The target is a bacterial acetyltransferase of the GNAT family.

Target sequence: MILTLPSVGSEDQIVEFYKENENFLAPWDPKKPDGFYTQEFWREKNLQAIREFENQKSLRLNIFLKSSNELIGMANFTGFERGPFQCCRLGYKLGQKFEGQGLMTEALEESIRYIFDELNFHRIEANYIPSNERSGNVLKRLGFTEHGVAENYLLIAGKWQDHVLTSKTNASWKDLN

Starting minibinder: SRAEESLAFLDELVEEVKKEGEFTEHIQQYVESLRVRIREENMSPEEVRRSLRRFLAIESLGQ

Modelled complex:
Amino acid sequence: MILTLPSVGSEDQIVEFYKENENFLAPWDPKKPDGFYTQEFWREKNLQAIREFENQKSLRLNIFLKSSNELIGMANFTGFERGPFQCCRLGYKLGQKFEGQGLMTEALEESIRYIFDELNFHRIEANYIPSNERSGNVLKRLGFTEHGVAENYLLIAGKWQDHVLTSKTNASWKDLN
Amino acid sequence: SRAEESLAFLDELVEEVKKEGEFTEHIQQYVESLRVRIREENMSPEEVRRSLRRFLAIESLGQ
Repeated sequence: MILTLPSVGSEDQIVEFYKENENFLAPWDPKKPDGFYTQEFWREKNLQAIREFENQKSLRLNIFLKSSNELIGMANFTGFERGPFQCCRLGYKLGQKFEGQGLMTEALEESIRYIFDELNFHRIEANYIPSNERSGNVLKRLGFTEHGVAENYLLIAGKWQDHVLTSKTNASWKDLN
Repeated sequence: SRAEESLAFLDELVEEVKKEGEFTEHIQQYVESLRVRIREENMSPEEVRRSLRRFLAIESLGQ
């Protein structure tokens, strides 16, 4: 598989991914803004994602199959905080036809290693809607610890959805002062 | 200009990358993103080098 920053030229694949998976992702995705299904929207979002990474705000990754160059999902590390917290948040999604093959676990193992080893974060938080068992199982396989339920956490599908709160910490974190 | 200097420097970096391995469509798309940003944001040569190096490191994760 290929993990890559968003780039100009990938807009059509991103729009097609979201169109193909609209019904599958709808129970788990926030409301989409105007223009979401356009090339112009994603051109600007891709450039913004590059700027955010360089400004130490986020790392947003597109995931492709190496064999077909097909976009299969995304892994987004956001909310970069330093100081005593040293934390970021993880959100991810996988296209329906790629489920059940261990592909997201493989992609997240590599990207979490980068977050911990190269960016030296102490903590990654990842939260999921309790009925989203696929997401919960991926996080368990990756060694995330569940901490409890935050009631009414995010507005998704017209409702403030509860989320299971999880995190993973970096045993190899280095105080590089 | 700074933009002209950074575009020329990017061309040099691209040739180095091509010598070291496969120049994939993903690398080509990222380089084009850098050209857009150089023109619109006046990126320095050092910012271009840092950005491309980080991108290549991320691409190596997936193997």

All structures and binding outcomes described here come from computation rather than experiment.

## Variant 1: E25D and E41P

Together, E25D and E41P are expected to weaken the complex greatly. In the starting design, binder Glu25 hydrogen-bonds to target Asn69, and binder Glu41 forms a salt bridge with target Arg51. The variant cannot be placed reliably on the target. Aspartate shortens the reach, while proline removes a charge and may disrupt helix 2, so either could be responsible. The starting design remains the current lead.

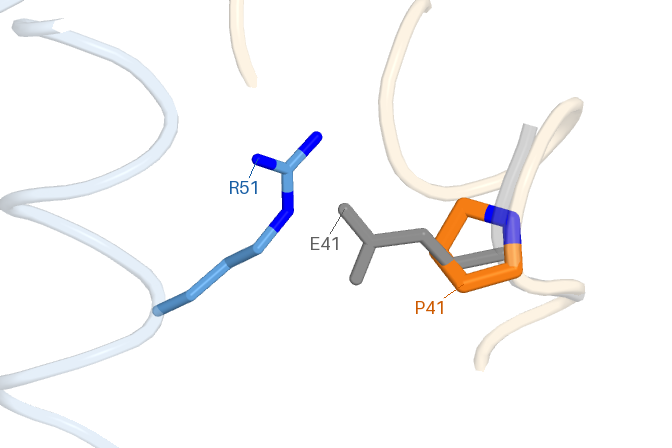
E41P near target Arg51, with the variant overlaid on the earlier pose, the old side chain gray, the new one orange and target residues blue. Throughout, dashed lines are the polar contacts of just the one model drawn; the discussion ignores those that don't recur across predictions.

## Variant 2: V36I

With V36I in place, the binder is predicted to bind about as well. The side chain trades contact with target Leu47 for target Val8, and binder Arg37 settles against target Arg51. Exchanging one hydrophobic partner for another apparently gains little, and Val36 stays.

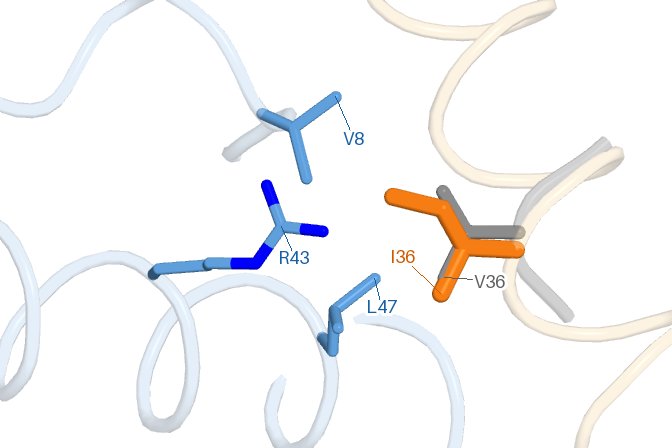
V36I with target Val8, Arg43 and Leu47.

## Variant 3: H26L and E59V

For H26L with E59V, predicted binding worsens sharply. Binder His26 lies against target Ile2 and Phe64 and hydrogen-bonds to Asn69, while binder Glu59 hydrogen-bonds to target Thr4. Neither replacement side chain can make such bonds, but the variant has no dependable binding mode in which to separate their effects. Both are dropped.

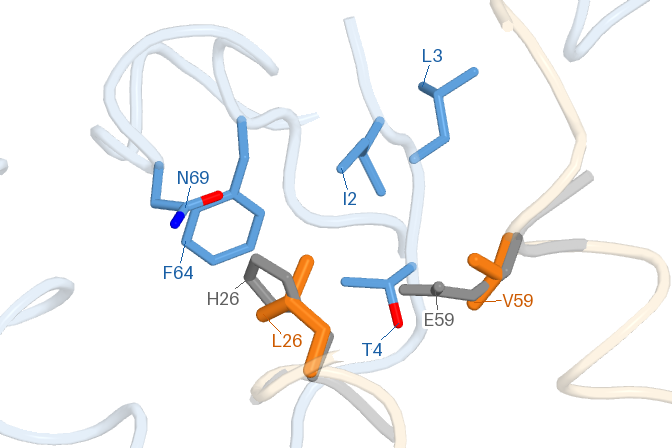
H26L and E59V with target Ile2, Leu3, Thr4, Phe64 and Asn69.

## Variant 4: E59S

Once E59S is made, the modelled interaction is undermined. This helix 3 residue loses its hydrogen bond to target Thr4 and only grazes target Leu3. Serine is probably too short to engage this strand usefully, and Glu59 stays.

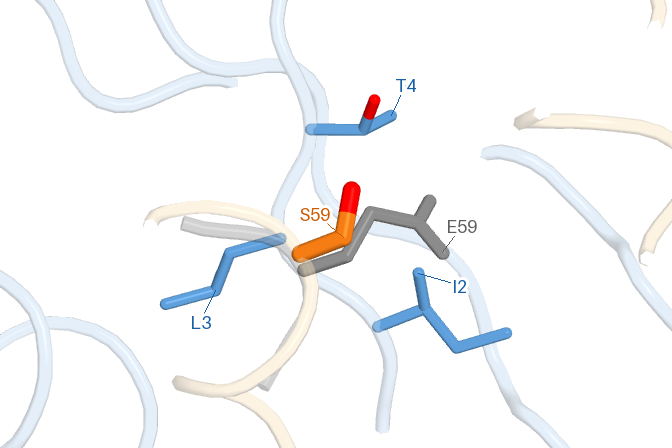
E59S with target Ile2, Leu3 and Thr4.

## Variant 5: S33V and R54Y

In the variant with S33V and R54Y, the predicted interaction is roughly preserved. Binder Val33 still touches target Val8 but lacks serine's hydrogen bond to its backbone. Binder Tyr54 keeps arginine's contact with target Phe53 and also reaches Glu54. Nearby contacts shift too, so gains and losses may cancel. Neither mutation is kept.

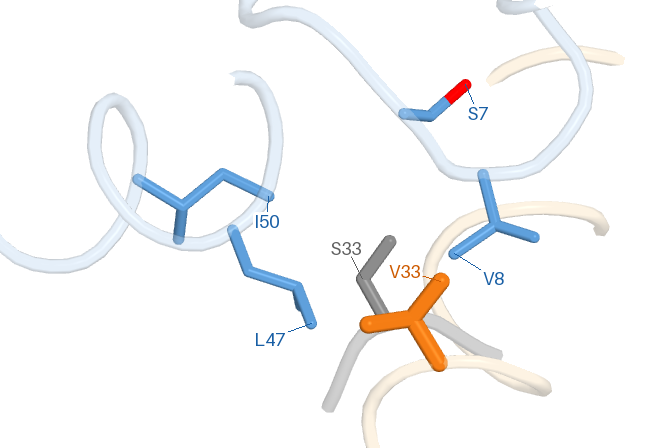
S33V with target Ser7, Val8, Leu47 and Ile50.

## Variant 6: Q29R and Y30F

Q29R and Y30F are computed to tighten the binder's hold. Like glutamine, binder Arg29 hydrogen-bonds to the backbone of target Gly9, but it also touches Ser10 and bonds to Gln13. Binder Phe30 keeps target Ile50 and releases Leu5, while binder Ile58 shifts from target Leu5 to Thr4 and Leu59. Longer polar reach or removal of a hydroxyl beside nonpolar surface could explain the gain. This variant becomes the current lead.

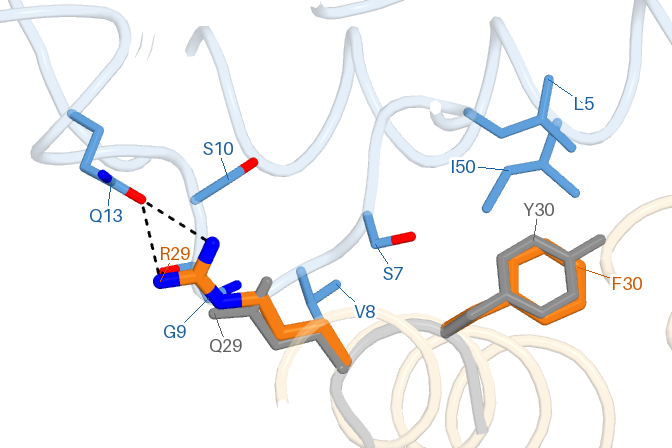
Q29R and Y30F with target Leu5, Gly9, Ser10, Gln13 and Ile50.

## Variant 7: S51D and L61N

S51D and L61N are expected to weaken the complex severely. In the current lead, binder Ser51 hydrogen-bonds to target Glu54, and binder Leu61 rests against target Tyr114. No credible arrangement emerges for the variant. Aspartate might repel Glu54, and asparagine is a poor substitute in a hydrophobic contact, but neither effect is isolated. Both are discarded.

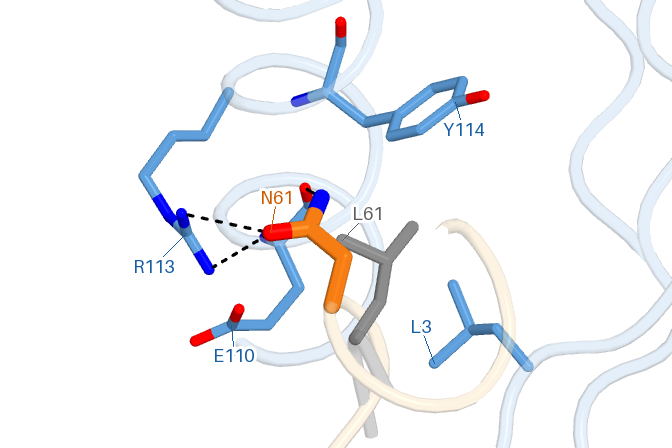
L61N with target Leu3, Glu110, Arg113 and Tyr114.

## Variant 8: S33H and R54K

With S33H and R54K, the binder is predicted to bind far worse. Binder Lys54 retains target Phe53, but binder His33 abandons target Val8 for Ile50. Binder Arg29, Glu32 and Val36 lose target Ser10, Val8 and Leu47, respectively. This suggests that the ring displaces helix 2, although lysine may contribute. The current lead stands.

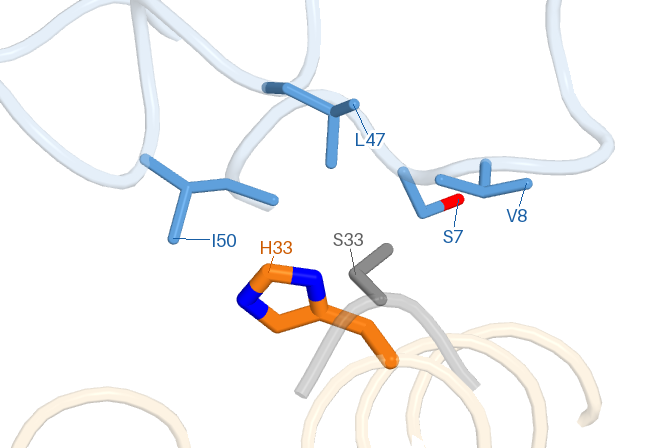
S33H with target Ser7, Val8, Leu47 and Ile50.

## Variant 9: S33F

For S33F alone, predicted binding worsens markedly. Phenylalanine touches target Val8, Leu47 and Ile50, yet the backbone hydrogen bond disappears, as do the same neighboring contacts lost with histidine. Since the valine variant tolerates losing that bond, bulk is the likelier problem: a ring here seems to wedge the surfaces apart. Ser33 stays.

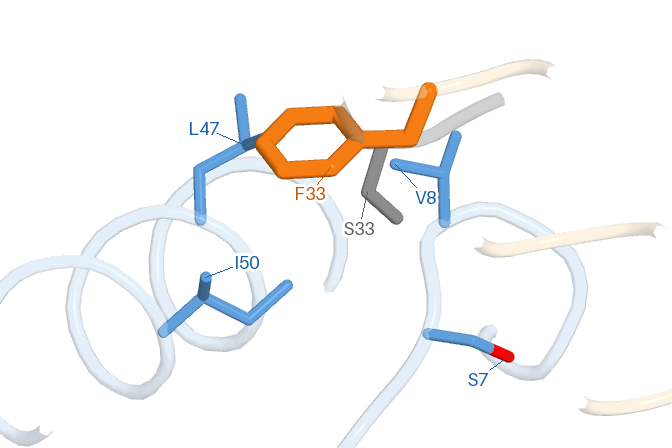
S33F with target Ser7, Val8, Leu47 and Ile50.

## Variant 10: E25F

Once E25F is made, the computed interaction is weaker. The ring lies against target Asn69 but cannot replace glutamate's hydrogen bond, and binder Ile58 slips from target Thr4 and Leu59 back to Leu5. The exposed amide probably prefers a polar partner, and Glu25 is retained.

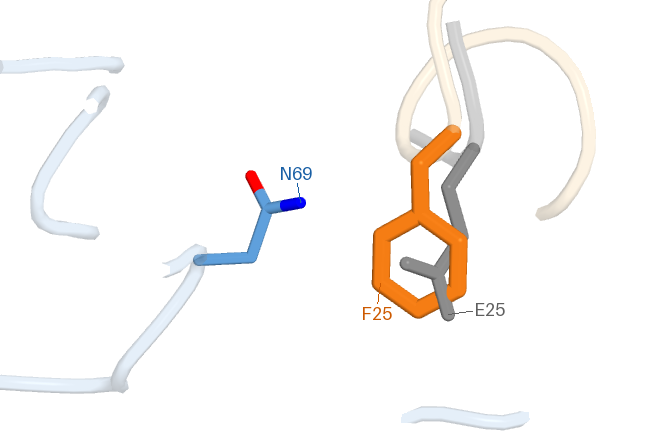
E25F with target Asn69.

## Variant 11: R54L

In the R54L variant, the predicted interaction is strengthened. Binder Leu54 maintains contact with target Phe53 and adds target Glu54, whose backbone now accepts a hydrogen bond from binder Arg50. Binder Gln63 switches from target Lys66 to Met1, and some helix 2 packing is lost. A compact hydrophobic side chain plausibly fits the aromatic ring better than a flexible, charged one. R54L joins the current lead.

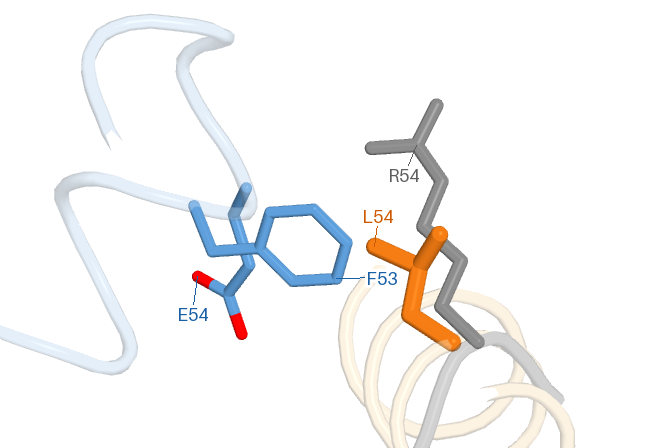
R54L with target Phe53 and Glu54.

## Variant 12: E25A and R37E

E25A and R37E are computed to loosen the hold drastically, leaving the binder's position uncertain. Alanine cannot hydrogen-bond to target Asn69. Binder Arg37 normally leans on target Leu47 and forms a salt bridge with Glu54, despite the like charge of nearby Arg51. Reversing its charge could turn that bridge into repulsion, though either mutation may matter. Neither is kept.

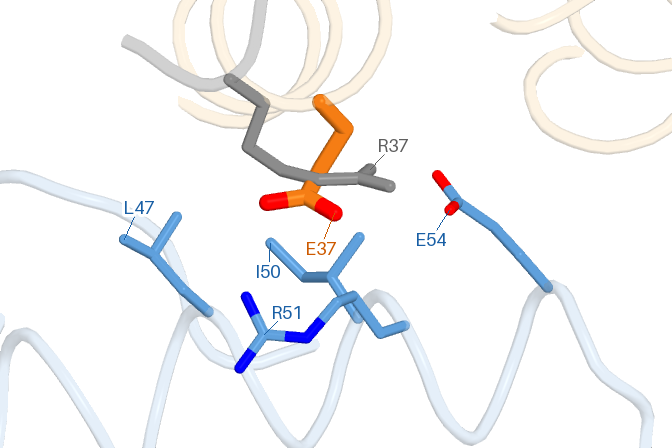
R37E with target Leu47, Ile50, Arg51 and Glu54.

## Variant 13: R29N and E59L

R29N and E59L are expected to strengthen the complex. Binder Asn29 gives up target Ser10 and Gln13 to nestle against Val8 and Gly9, and binder Phe30 gains target Ser7. Binder Glu59 by now only skims target Ile2, Leu3 and Thr4, and leucine does likewise. A closer fit to the loop or removal of an unpaired charge may help, but the contacts do not settle which. Both mutations enter the current lead.

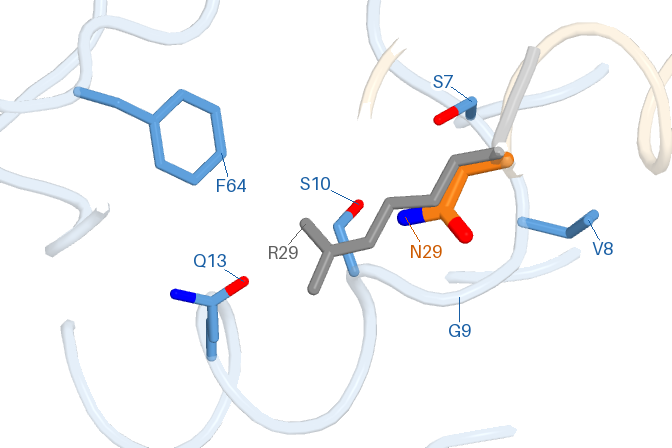
R29N with target Ser7, Val8, Gly9, Ser10 and Gln13.

## Variant 14: I58M

With I58M in place, the binder is predicted to bind much worse. Methionine keeps target Thr4, Leu5, Phe53 and Tyr114, exchanging target Leu59 for target Leu61. Meanwhile, binder Phe30 loses target Ser7 and binder Leu54 loses target Phe53. The patch appears to need isoleucine's compact, branched shape as well as its hydrophobicity. Ile58 stays.

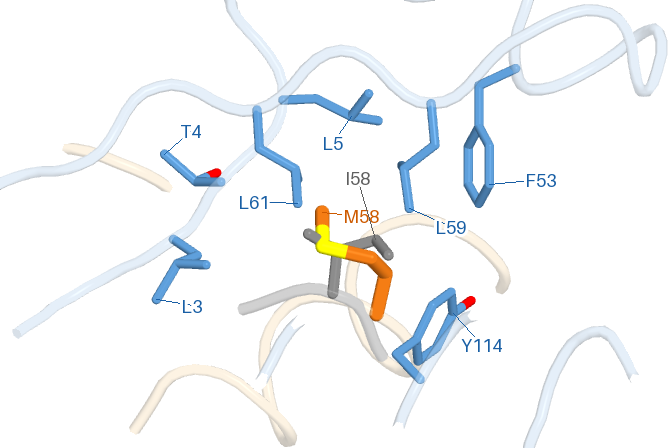
I58M with target Thr4, Leu5, Phe53, Leu59, Leu61 and Tyr114.

## Variant 15: F30Y and L54E

For F30Y with L54E, predicted binding worsens. Binder Tyr30 keeps target Ile50 but swaps Ser7 for Leu5. The binder's new glutamate touches target Phe53 but not target Glu54, whose backbone bond to binder Arg50 also disappears. Repulsion between the glutamates is plausible, though the restored hydroxyl may also cost something. Both are dropped.

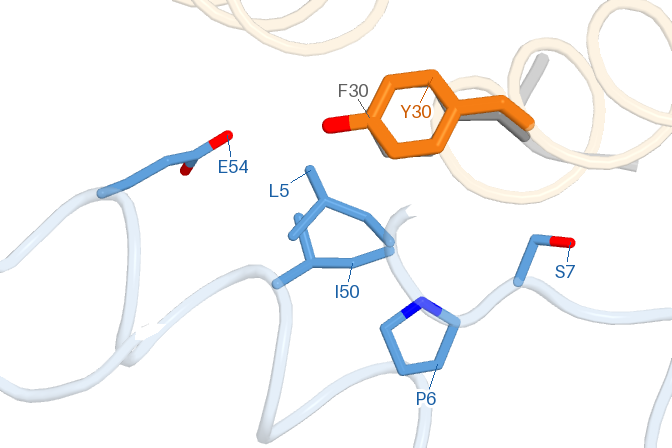
F30Y with target Leu5, Pro6, Ser7, Ile50 and Glu54.

## Variant 16: G62A

Once G62A is made, the modelled interaction stays about as in the current lead. Glycine scarcely reaches target Met1, whereas alanine meets both Met1 and Leu3. Binder Asn29 loses target Gly9, perhaps offsetting this peripheral gain. Gly62 is retained.

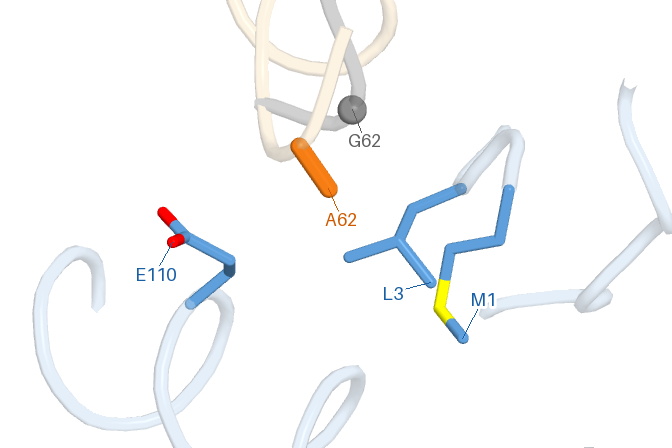
G62A with target Met1, Leu3 and Glu110.

## Variant 17: E32R and R37Y

In the variant with E32R and R37Y, the predicted interaction is greatly weakened. Binder Arg32 still touches target Val8. Binder Tyr37 leaves target Leu47 to lie against Ile50, Arg51 and Glu54, without arginine's salt bridge. Binder Asn29, Phe30 and Ser33 all lose contacts along the target's Ser7–Gly9 loop. New contacts elsewhere, including a salt bridge from binder Glu40 to target Arg51, apparently cannot compensate. Neither mutation is adopted.

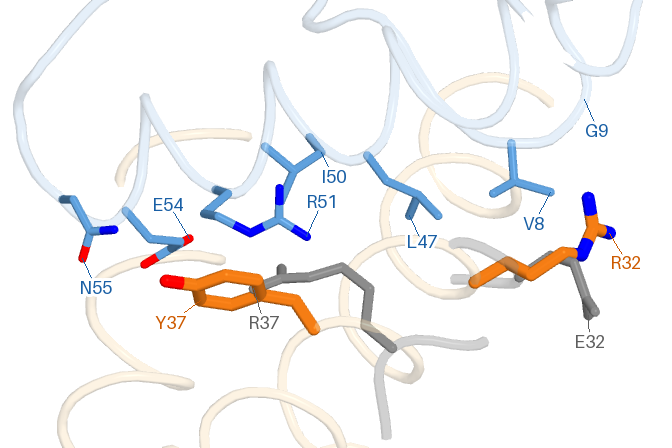
E32R and R37Y with target Val8, Gly9, Leu47, Ile50, Arg51 and Glu54.

## The final design

The best design overall is variant 13, which differs from the start by Q29N, Y30F, R54L and E59L. It is predicted to bind far better than the starting design, with a confidently modelled interface.

Final sequence: SRAEESLAFLDELVEEVKKEGEFTEHIQNFVESLRVRIREENMSPEEVRRSLRLFLAILSLGQ

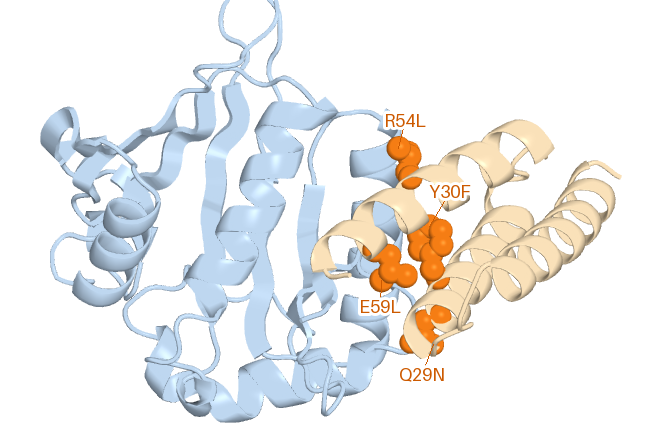
The final complex, with the target pale blue, the binder pale orange and side chains that differ from the start as orange spheres.

## What this target wants

On helix 3, the predictions favor compact hydrophobic side chains: Ile58 in the patch around target Leu5, Phe53 and Tyr114, and Leu54 against target Phe53. Binder Phe55 and Leu61 extend this surface. On helix 2, they favor a small residue at position 33, beside target Val8. Phe30 against target Ile50, Asn29 along the loop and Leu59 on helix 3 belong to the preferred combination, though each was tested only alongside another mutation.

Polar partners complete the modelled interface. Binder Glu25 and His26 hydrogen-bond to target Asn69; binder Arg37, Arg50 and Ser51 engage target Glu54; and binder Glu40 and Glu41 pair with target Arg43 and Arg51.

The predictions disfavor rings at binder position 33, methionine at 58, serine at 59 and phenylalanine at 25. Paired mutations also suggest, less firmly, keeping acidic side chains away from target Glu54. Added contact at one position is favored only when the neighboring residues remain well seated.